Student: The target is a DUF1488 domain-containing protein from Ancylobacter mangrovi, possibly just one domain of it. Its sequence is: MWIMALMRVSGEPTFDDETTIRFPMRDATTGQDVTCSISAEALRKKFGAGGDPLRAFMAHRVPIELAVSVRYRRDGTGVHLSATDL

The starting binder is an antibody Fv: VH: QVQLQQSGAELARPGASVKLSCKATGYKFKKFFMQWVKQRPGQGMEWIGAITAGTGVTRYTQKFKGKATLTADKSSSTAFMQLRSLASEDSAVYYCAREGSAKPDDDSEYWGQGTTLTVSS VL: QAVVTQESALTTSPGETVTLTCRSSTGAITTYDLVNWVQEKPDHLFTGLIGGTSNRLPGVPARFSGSLIGDKAALTITGAQTEDEAIYFCALEYNNELVFGGGTKLTVL

Folding the sequences together gives this model.
Amino acid sequence: MWIMALMRVSGEPTFDDETTIRFPMRDATTGQDVTCSISAEALRKKFGAGGDPLRAFMAHRVPIELAVSVRYRRDGTGVHLSATDL
Amino acid sequence: QVQLQQSGAELARPGASVKLSCKATGYKFKKFFMQWVKQRPGQGMEWIGAITAGTGVTRYTQKFKGKATLTADKSSSTAFMQLRSLASEDSAVYYCAREGSAKPDDDSEYWGQGTTLTVSS
Amino acid sequence: QAVVTQESALTTSPGETVTLTCRSSTGAITTYDLVNWVQEKPDHLFTGLIGGTSNRLPGVPARFSGSLIGDKAALTITGAQTEDEAIYFCALEYNNELVFGGGTKLTVL
Repeated sequence: MWIMALMRVSGEPTFDDETTIRFPMRDATTGQDVTCSISAEALRKKFGAGGDPLRAFMAHRVPIELAVSVRYRRDGTGVHLSATDL
Repeated sequence: QVQLQQSGAELARPGASVKLSCKATGYKFKKFFMQWVKQRPGQGMEWIGAITAGTGVTRYTQKFKGKATLTADKSSSTAFMQLRSLASEDSAVYYCAREGSAKPDDDSEYWGQGTTLTVSS
Repeated sequence: QAVVTQESALTTSPGETVTLTCRSSTGAITTYDLVNWVQEKPDHLFTGLIGGTSNRLPGVPARFSGSLIGDKAALTITGAQTEDEAIYFCALEYNNELVFGGGTKLTVL
């Protein structure tokens, strides 16, 4: 059975340069830290979030983490996921 | 060839603990998750959790936190599940399963033969 | 806590196409979800069929396919065979846990 290739970890998400939410995850196979990201634009476009991007991220964290995990499993070593093609 | 060989049937009393084993052969044990599943007779399946064999990192379904403890011994390529504070609802067949993974590009899924646990008063 | 629902039983005939479905209590199943399909045959013989919603696992016959249909995940058997008589479970990942459906008993007559 397939489970998420990336695990949620306790690190706080950050909002960089008013454009990007970065959030820590861990490769569930290797235990290596993986930094994932989603743009504020993608949050607005996909989830209709017009307010605080960090709050919008936290409200939609489960589907975002699933999307990043699916892309990570498909692409292998990719650690930077853009939100341009969700 | 990949094989998951589970330990034999267990009979336990309420309140006891049991440690079930799953010996893996035929692949690089450290590179994969080992998952554990509970099936009661005539009931559905319940996912207990998974362990990353190489790192010891675990995930549990909330129901099984505090009930089950997953460990892995890399030197023997064996995964373990300890169940504590046994009760009648813990009577079930328990399976280990290795998931297919795109990393390292081995997508095959393998299941152990199951271990029957009977908890009787 | 997520509840995953499947048909309790379906009946088909050899050569027919049958579709089994998997529904989540948490909302629509989408391309962002990971859906697994597992077959149980008599004497506790488990075989993984589909991983990641639509990926047929190695050695699985081509008649098995996974997809999304509306708000649900689906397992389609195109040209069912008598050896396909089994119980089929879907498992959906939610909040870092797998949640199994109740299983569908498929009868092939």

Where is the site?

Tutor: It spans the target's N-terminal segment, the stretch from Asp27 to Gln32, a helical region around Val70 and the C-terminal Leu86. Numbering is sequential along each chain. Binder residues are marked VH or VL, and unmarked ones belong to the target. All structures and outcomes here are computed predictions, not measurements. Each trial is compared with the baseline, the best design so far.

Student: What happens with VL Tyr32Leu?

Tutor: It ranks about the same, so the baseline stays. The tyrosine, in CDR-L1, lies against Ala67 and Leu86 and hydrogen-bonds to the Leu86 backbone. Leucine cannot make that bond and meets Phe47 and Pro63 instead, apparently an even exchange.

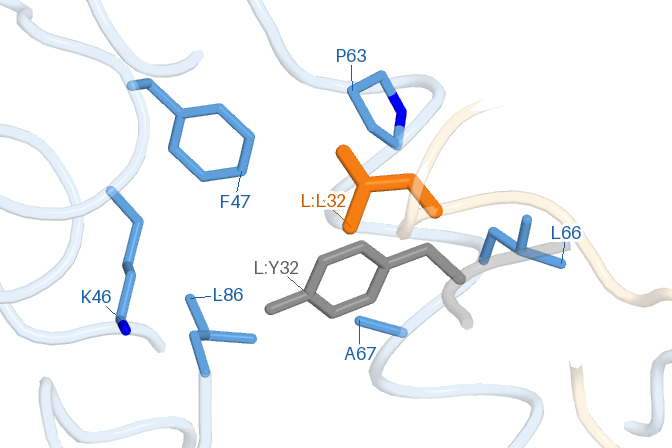
VL Tyr32Leu near Phe47, Pro63, Ala67 and Leu86, with the old side chain gray, the new one orange and target residues blue. Each close-up shows one of several predicted models, with close polar atoms joined by dashes; only those that persist from model to model count as bonds in the text.

Student: And VL Tyr32Arg?

Tutor: Again the ranking hardly moves, and tyrosine stays. The variant has no reliable pose, so I cannot say what replaces the contacts with Ala67 and Leu86, or why it holds level.

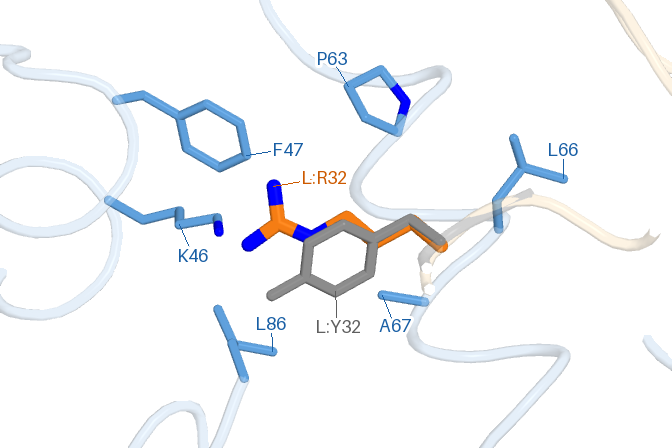
VL Tyr32Arg, laid onto the earlier design's pose, near Ala67 and Leu86.

Student: How about VH Phe32His + VH Pro104Arg?

Tutor: That ranks better and becomes the baseline. In CDR-H1, the phenylalanine only grazes Thr29, and histidine makes no consistent contact. In CDR-H3, proline has no lasting hold on the target, whereas arginine lies against Trp2, Arg73 and Arg74. Its long chain and flat guanidinium group can stack on aromatic rings and even other arginines. That is a plausible source of the gain, though neither mutation is tested alone.

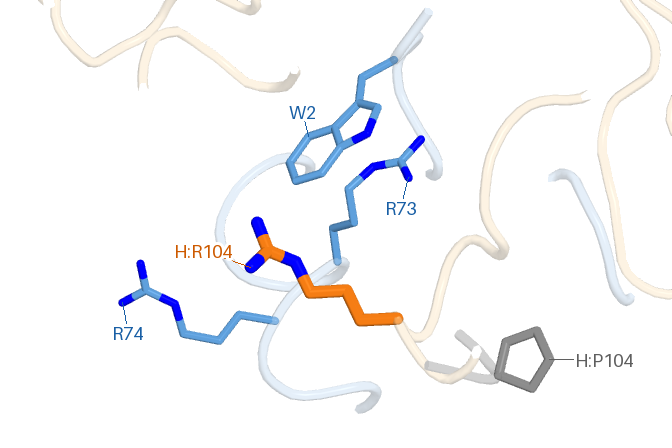
VH Pro104Arg with Trp2, Arg73 and Arg74, the old binder laid onto the new pose.

Student: What does VH Glu99His + VL Gly51Lys do?

Tutor: It ranks far worse, with no dependable pose. The CDR-H3 glutamate touches Met1 and Trp2, hydrogen-bonds to the Ile3 backbone and forms a salt bridge with Arg73. Histidine lacks its negative charge, while lysine adds bulk and positive charge where a framework glycine just brushes Trp2. Either could be responsible.

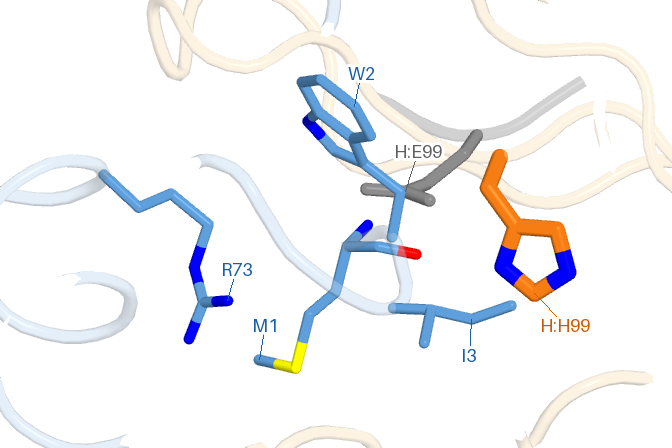
VH Glu99His beside Met1, Trp2, Ile3 and Arg73.

Student: What about VH Arg104Phe + VL Gly52Trp?

Tutor: This pair ranks worse, and its placement is uncertain. Phenylalanine gives up the arginine's reach and polar tip beside Trp2, Arg73 and Arg74. Tryptophan replaces a CDR-L2 glycine at the edge of Trp2, so crowding is also possible.

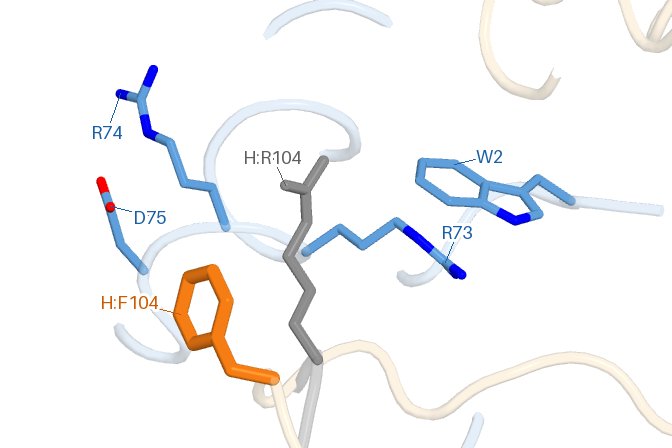
VH Arg104Phe near Trp2, Arg73 and Arg74.

Student: How does VH Ala50Val + VL Asn36Tyr fare?

Tutor: Far worse than the baseline, and no clear pose emerges. The CDR-L1 asparagine fits against Met1 and Trp2 and hydrogen-bonds to the Trp2 backbone. A tyrosine ring may be too large there, though valine also adds bulk where the CDR-H2 alanine lightly touches Ile3.

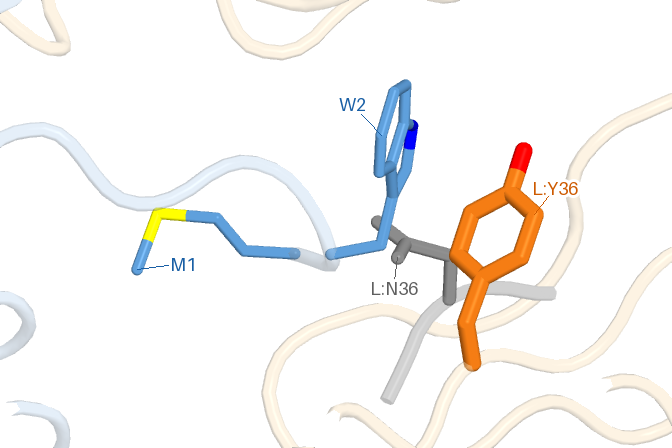
VL Asn36Tyr beside Met1 and Trp2.

Student: What comes of VH Thr52Val + VL Tyr32Leu?

Tutor: The design ranks better, and both mutations join the baseline. In CDR-H2, valine keeps threonine's contact with Thr29, with a methyl replacing the hydroxyl. Leucine this time retains the tyrosine's contacts with Ala67 and Leu86. Elsewhere, VH Val57 gains Ala28 and VL Glu93 gains Leu66, suggesting a snugger fit. The leucine alone was neutral earlier, which hints at the valine, but the baseline has since changed and the two may cooperate.

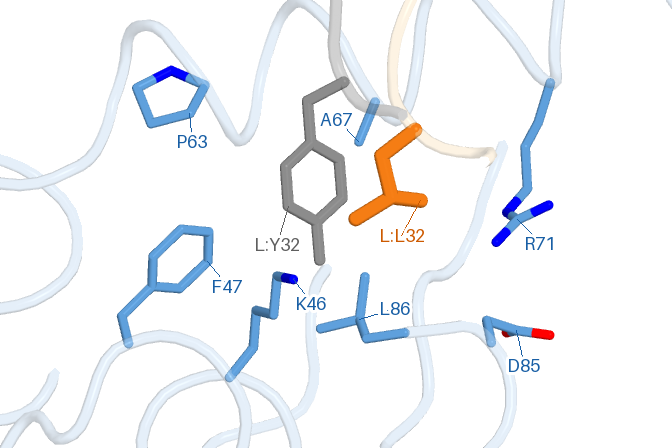
VL Tyr32Leu near Ala67 and Leu86.

Student: And VL Leu34Tyr + VL Gly51Asp?

Tutor: They rank far worse, without a settled pose. The CDR-L1 leucine sits in a hydrophobic patch made of Trp2, Ile3, Leu66 and Val70. Tyrosine may fit it poorly, and aspartate brings a charge next to the Trp2 ring. This trial cannot separate the two.

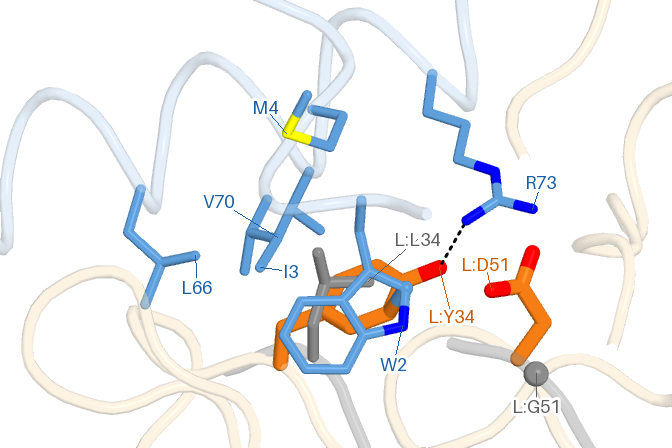
VL Leu34Tyr + VL Gly51Asp around Trp2, Ile3, Leu66 and Val70.

Student: What is the effect of VH Phe33Gln?

Tutor: Alone, it makes the design rank far worse. This CDR-H1 ring bridges Ile3, Ala28 and Thr29, joining two parts of the site. With flexible, polar glutamine there is no trustworthy pose, so the broad nonpolar surface seems to matter.

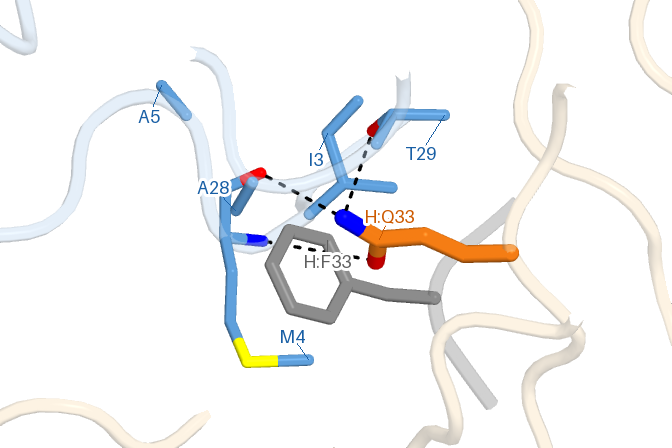
VH Phe33Gln near Ile3, Ala28 and Thr29.

Student: What about VL Leu34Glu + VL Gly51Leu?

Tutor: The result ranks far worse, and the binder's position is unresolved. Glutamate would put a charge into the leucine's patch of Trp2, Ile3, Leu66 and Val70, where shedding water is costly. The new leucine may also crowd Trp2, which the glycine only skims.

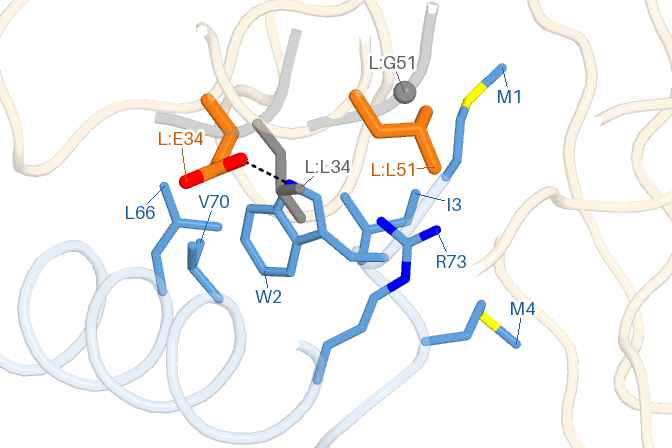
VL Leu34Glu + VL Gly51Leu around Trp2, Ile3, Leu66 and Val70.

Student: And VL Leu34Tyr by itself?

Tutor: It ranks worse. Tyrosine keeps Leu66 and Val70 and adds a hydrogen bond to Arg71, but loses Trp2 and Ile3. VH Gln35 and VH Trp47 also lose Ile3, and VH Phe33 loses Thr29. New contacts from VH Val52 to Ala28 and VL Leu32 to Phe47 apparently do not repay a looser hold on the N-terminus. The drop was larger with VL Gly51Asp, so that aspartate probably adds its own penalty.

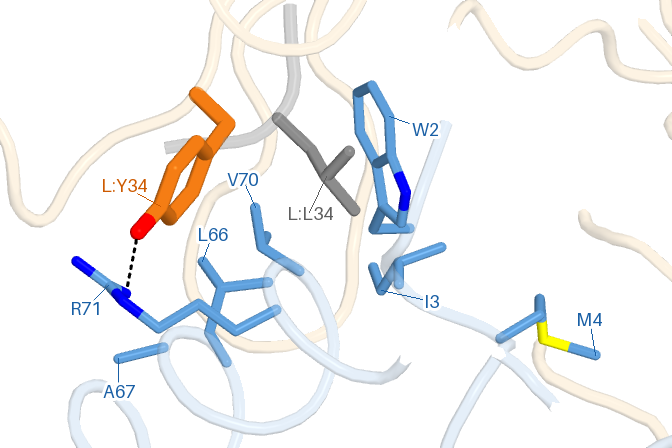
VL Leu34Tyr with Trp2, Ile3, Leu66, Val70 and Arg71.

Student: How does VH Ala102Met + VL Asn36Asp do?

Tutor: It ranks far worse and yields no convincing pose. The CDR-H3 alanine makes glancing contact with Ala5, Asp27, Thr29, Tyr72 and Arg73, a space methionine may overfill. Aspartate keeps asparagine's shape beside Met1 and Trp2 but is charged and cannot donate a side-chain hydrogen bond. The blame could lie with either.

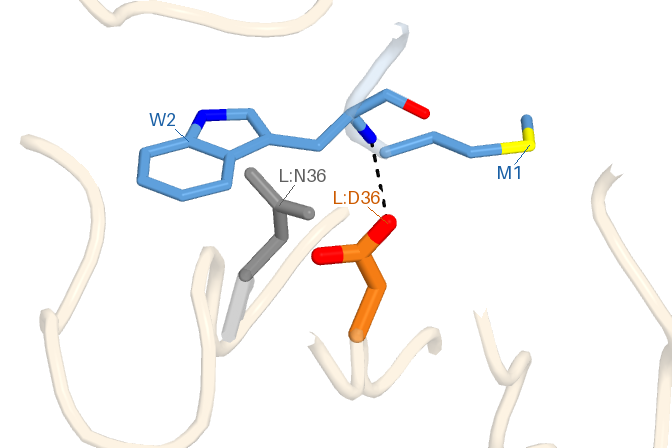
VL Asn36Asp next to Met1 and Trp2.

Student: What happens with VH Glu99Gln + VL Gly51Asp?

Tutor: This too ranks far worse, leaving the pose in doubt. Glutamine might preserve the hydrogen bond to the Ile3 backbone, but not the salt bridge with Arg73. Both replacements for this glutamate remove its charge, yet both come with a mutation of VL Gly51 beside Trp2, so the bridge's importance remains an inference.

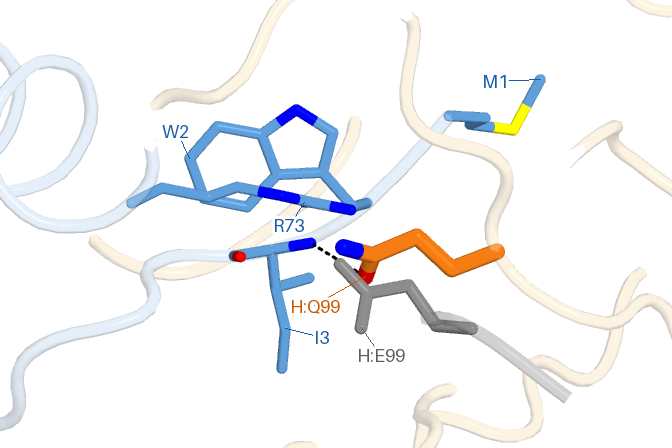
VH Glu99Gln with Trp2, Ile3 and Arg73.

Student: What about VL Leu32Thr?

Tutor: The design ranks far worse. Threonine still touches Ala67 but loses Leu86. Although VL Glu93 gains Ile3, VH Gln35 and VL Leu98 lose it, and VH Phe33 loses Thr29. Since tyrosine, leucine and arginine ranked alike here earlier, side-chain length may matter more than hydrophobicity.

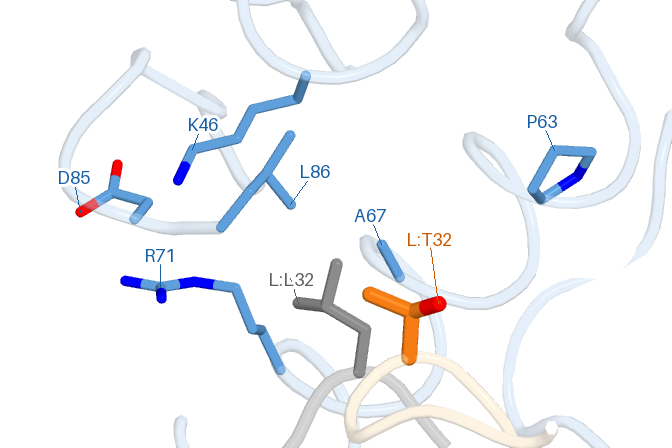
VL Leu32Thr near Ala67 and Leu86.

Student: And VH Val52Tyr + VL Asn36Ile?

Tutor: That combination ranks far worse, with no credible pose. Tyrosine is much larger than the valine resting on Thr29, and isoleucine cannot replace the asparagine's hydrogen bond to the Trp2 backbone. Every replacement of VL Asn36 has accompanied a large drop, though always alongside another mutation.

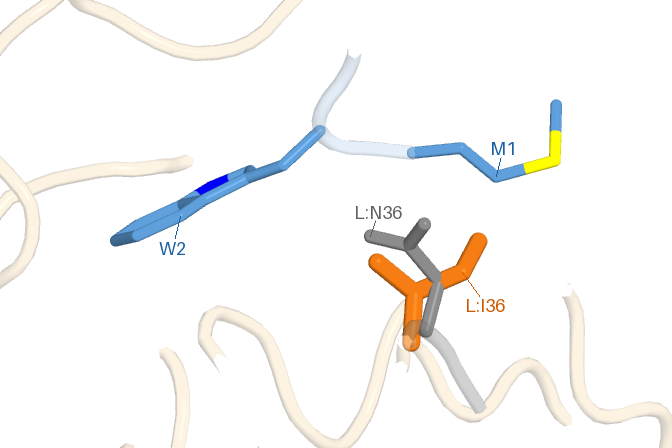
VL Asn36Ile, laid onto the earlier design's pose, beside Met1 and Trp2.

Student: How does VL Leu32Thr + VL Asn96Pro turn out?

Tutor: It ranks far worse, and the complex is poorly defined. The leucine that reaches Ala67 and Leu86 is gone, as is a CDR-L3 asparagine that grazes Met4. The threonine causes a large drop by itself, so we learn only that proline does not rescue it.

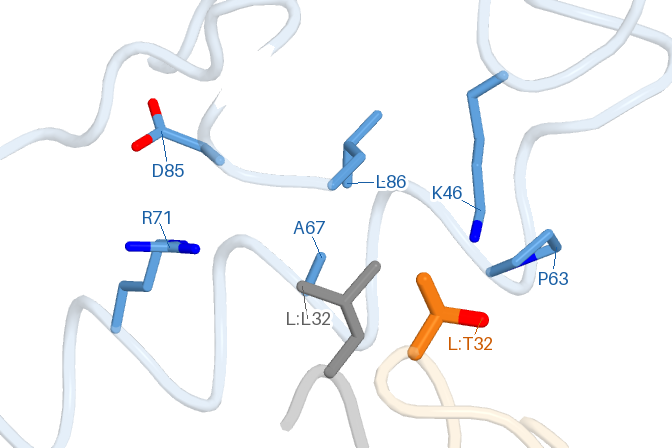
VL Leu32Thr with Pro63, Ala67 and Leu86.

Student: What does VH Ala102Ser do?

Tutor: It ranks better and is carried into the baseline. Where alanine only brushes its neighbors, serine hydrogen-bonds to Asp27 and Thr29. More hydrogen bonds appear along CDR-H3: from the VH Ser101 backbone to Arg73, VH Lys103 to Tyr72, and VH Arg104 to the Arg74 backbone. A hydroxyl adds polar partners with little bulk, which probably helps seat the whole loop.

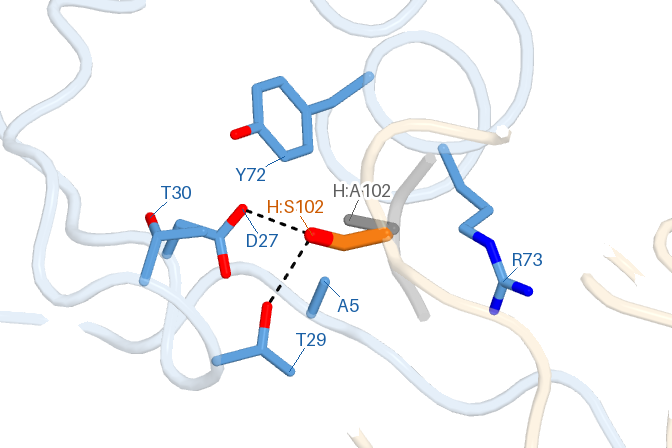
VH Ala102Ser with Asp27, Thr29, Tyr72 and Arg73.

Student: And VH Ser108Gly + VL Glu93Tyr?

Tutor: The pair ranks worse, so the baseline stands. Neither serine nor glycine at VH 108 keeps contact with the target, though glycine could loosen CDR-H3. In CDR-L3, tyrosine touches Ile3, Met4 and Leu66 but forfeits the glutamate's hydrogen bond to the Met4 backbone. VH Glu99 loses Met1 and moves its salt bridge from Arg73 to Arg74, VH Arg59 loses Ile3, and VH Gly100 and VH Ser102 pick up Trp2. The rearrangement seems a poor trade, whichever mutation drives it.

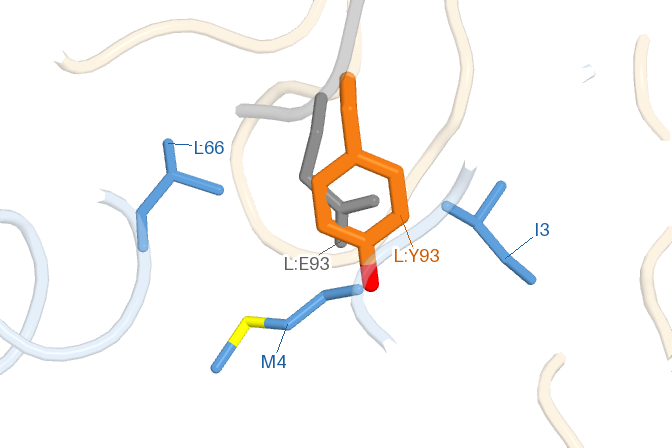
VL Glu93Tyr with Ile3, Met4 and Leu66.

Student: Which design is best overall?

Tutor: The one carrying VH Phe32His + VH Thr52Val + VH Ala102Ser + VH Pro104Arg + VL Tyr32Leu. It ranks far better than the start, though its predicted interface is only moderately confident, and whether it really binds is unknown.

Its sequence is: VH: QVQLQQSGAELARPGASVKLSCKATGYKFKKHFMQWVKQRPGQGMEWIGAIVAGTGVTRYTQKFKGKATLTADKSSSTAFMQLRSLASEDSAVYYCAREGSSKRDDDSEYWGQGTTLTVSS VL: QAVVTQESALTTSPGETVTLTCRSSTGAITTLDLVNWVQEKPDHLFTGLIGGTSNRLPGVPARFSGSLIGDKAALTITGAQTEDEAIYFCALEYNNELVFGGGTKLTVL

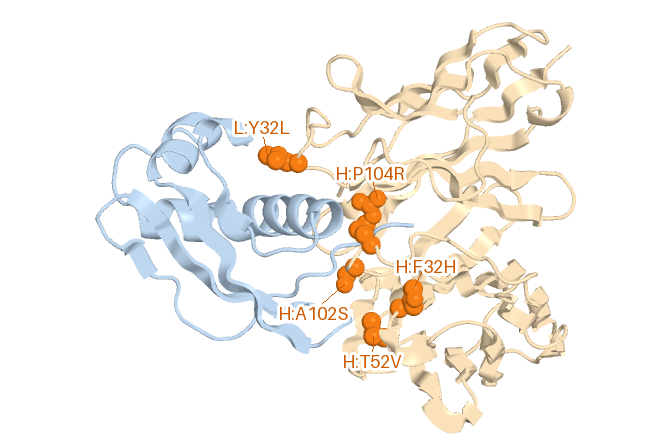
The whole final complex, with the target pale blue, the binder pale orange and side chains that differ from the start as orange spheres.

Student: What does this target want from a binder?

Tutor: The predictions favor enclosing Met1 to Met4 between VH and VL. Nonpolar side chains supply the packing: aromatic VH Phe33 across Ile3 and Thr29, VL Leu34 against Trp2 and Val70, and VH Trp111, VL Leu98 and VL Phe100 around Met1. Polar VH Gln35, VH Glu99, VL Asn36 and VL Glu93 hold the segment's backbone, with VH Glu99 also pairing with Arg73.

Around that core, they favor a small hydroxyl at VH 102 for Asp27 and Thr29, and a side chain at VL 32 long enough to reach Leu86. Arginine at VH 104 and compact valine at VH 52 also look suitable, though each arrived with a partner.

They disfavor glutamine at VH 33, threonine at VL 32 and tyrosine at VL 34. On the weaker evidence of paired mutations, they also disfavor bulk or charge at VL Gly51, bulk at VL Gly52, and replacing VL Asn36 or VH Glu99. New contacts elsewhere do not appear to make up for a looser grip on the target's N-terminus.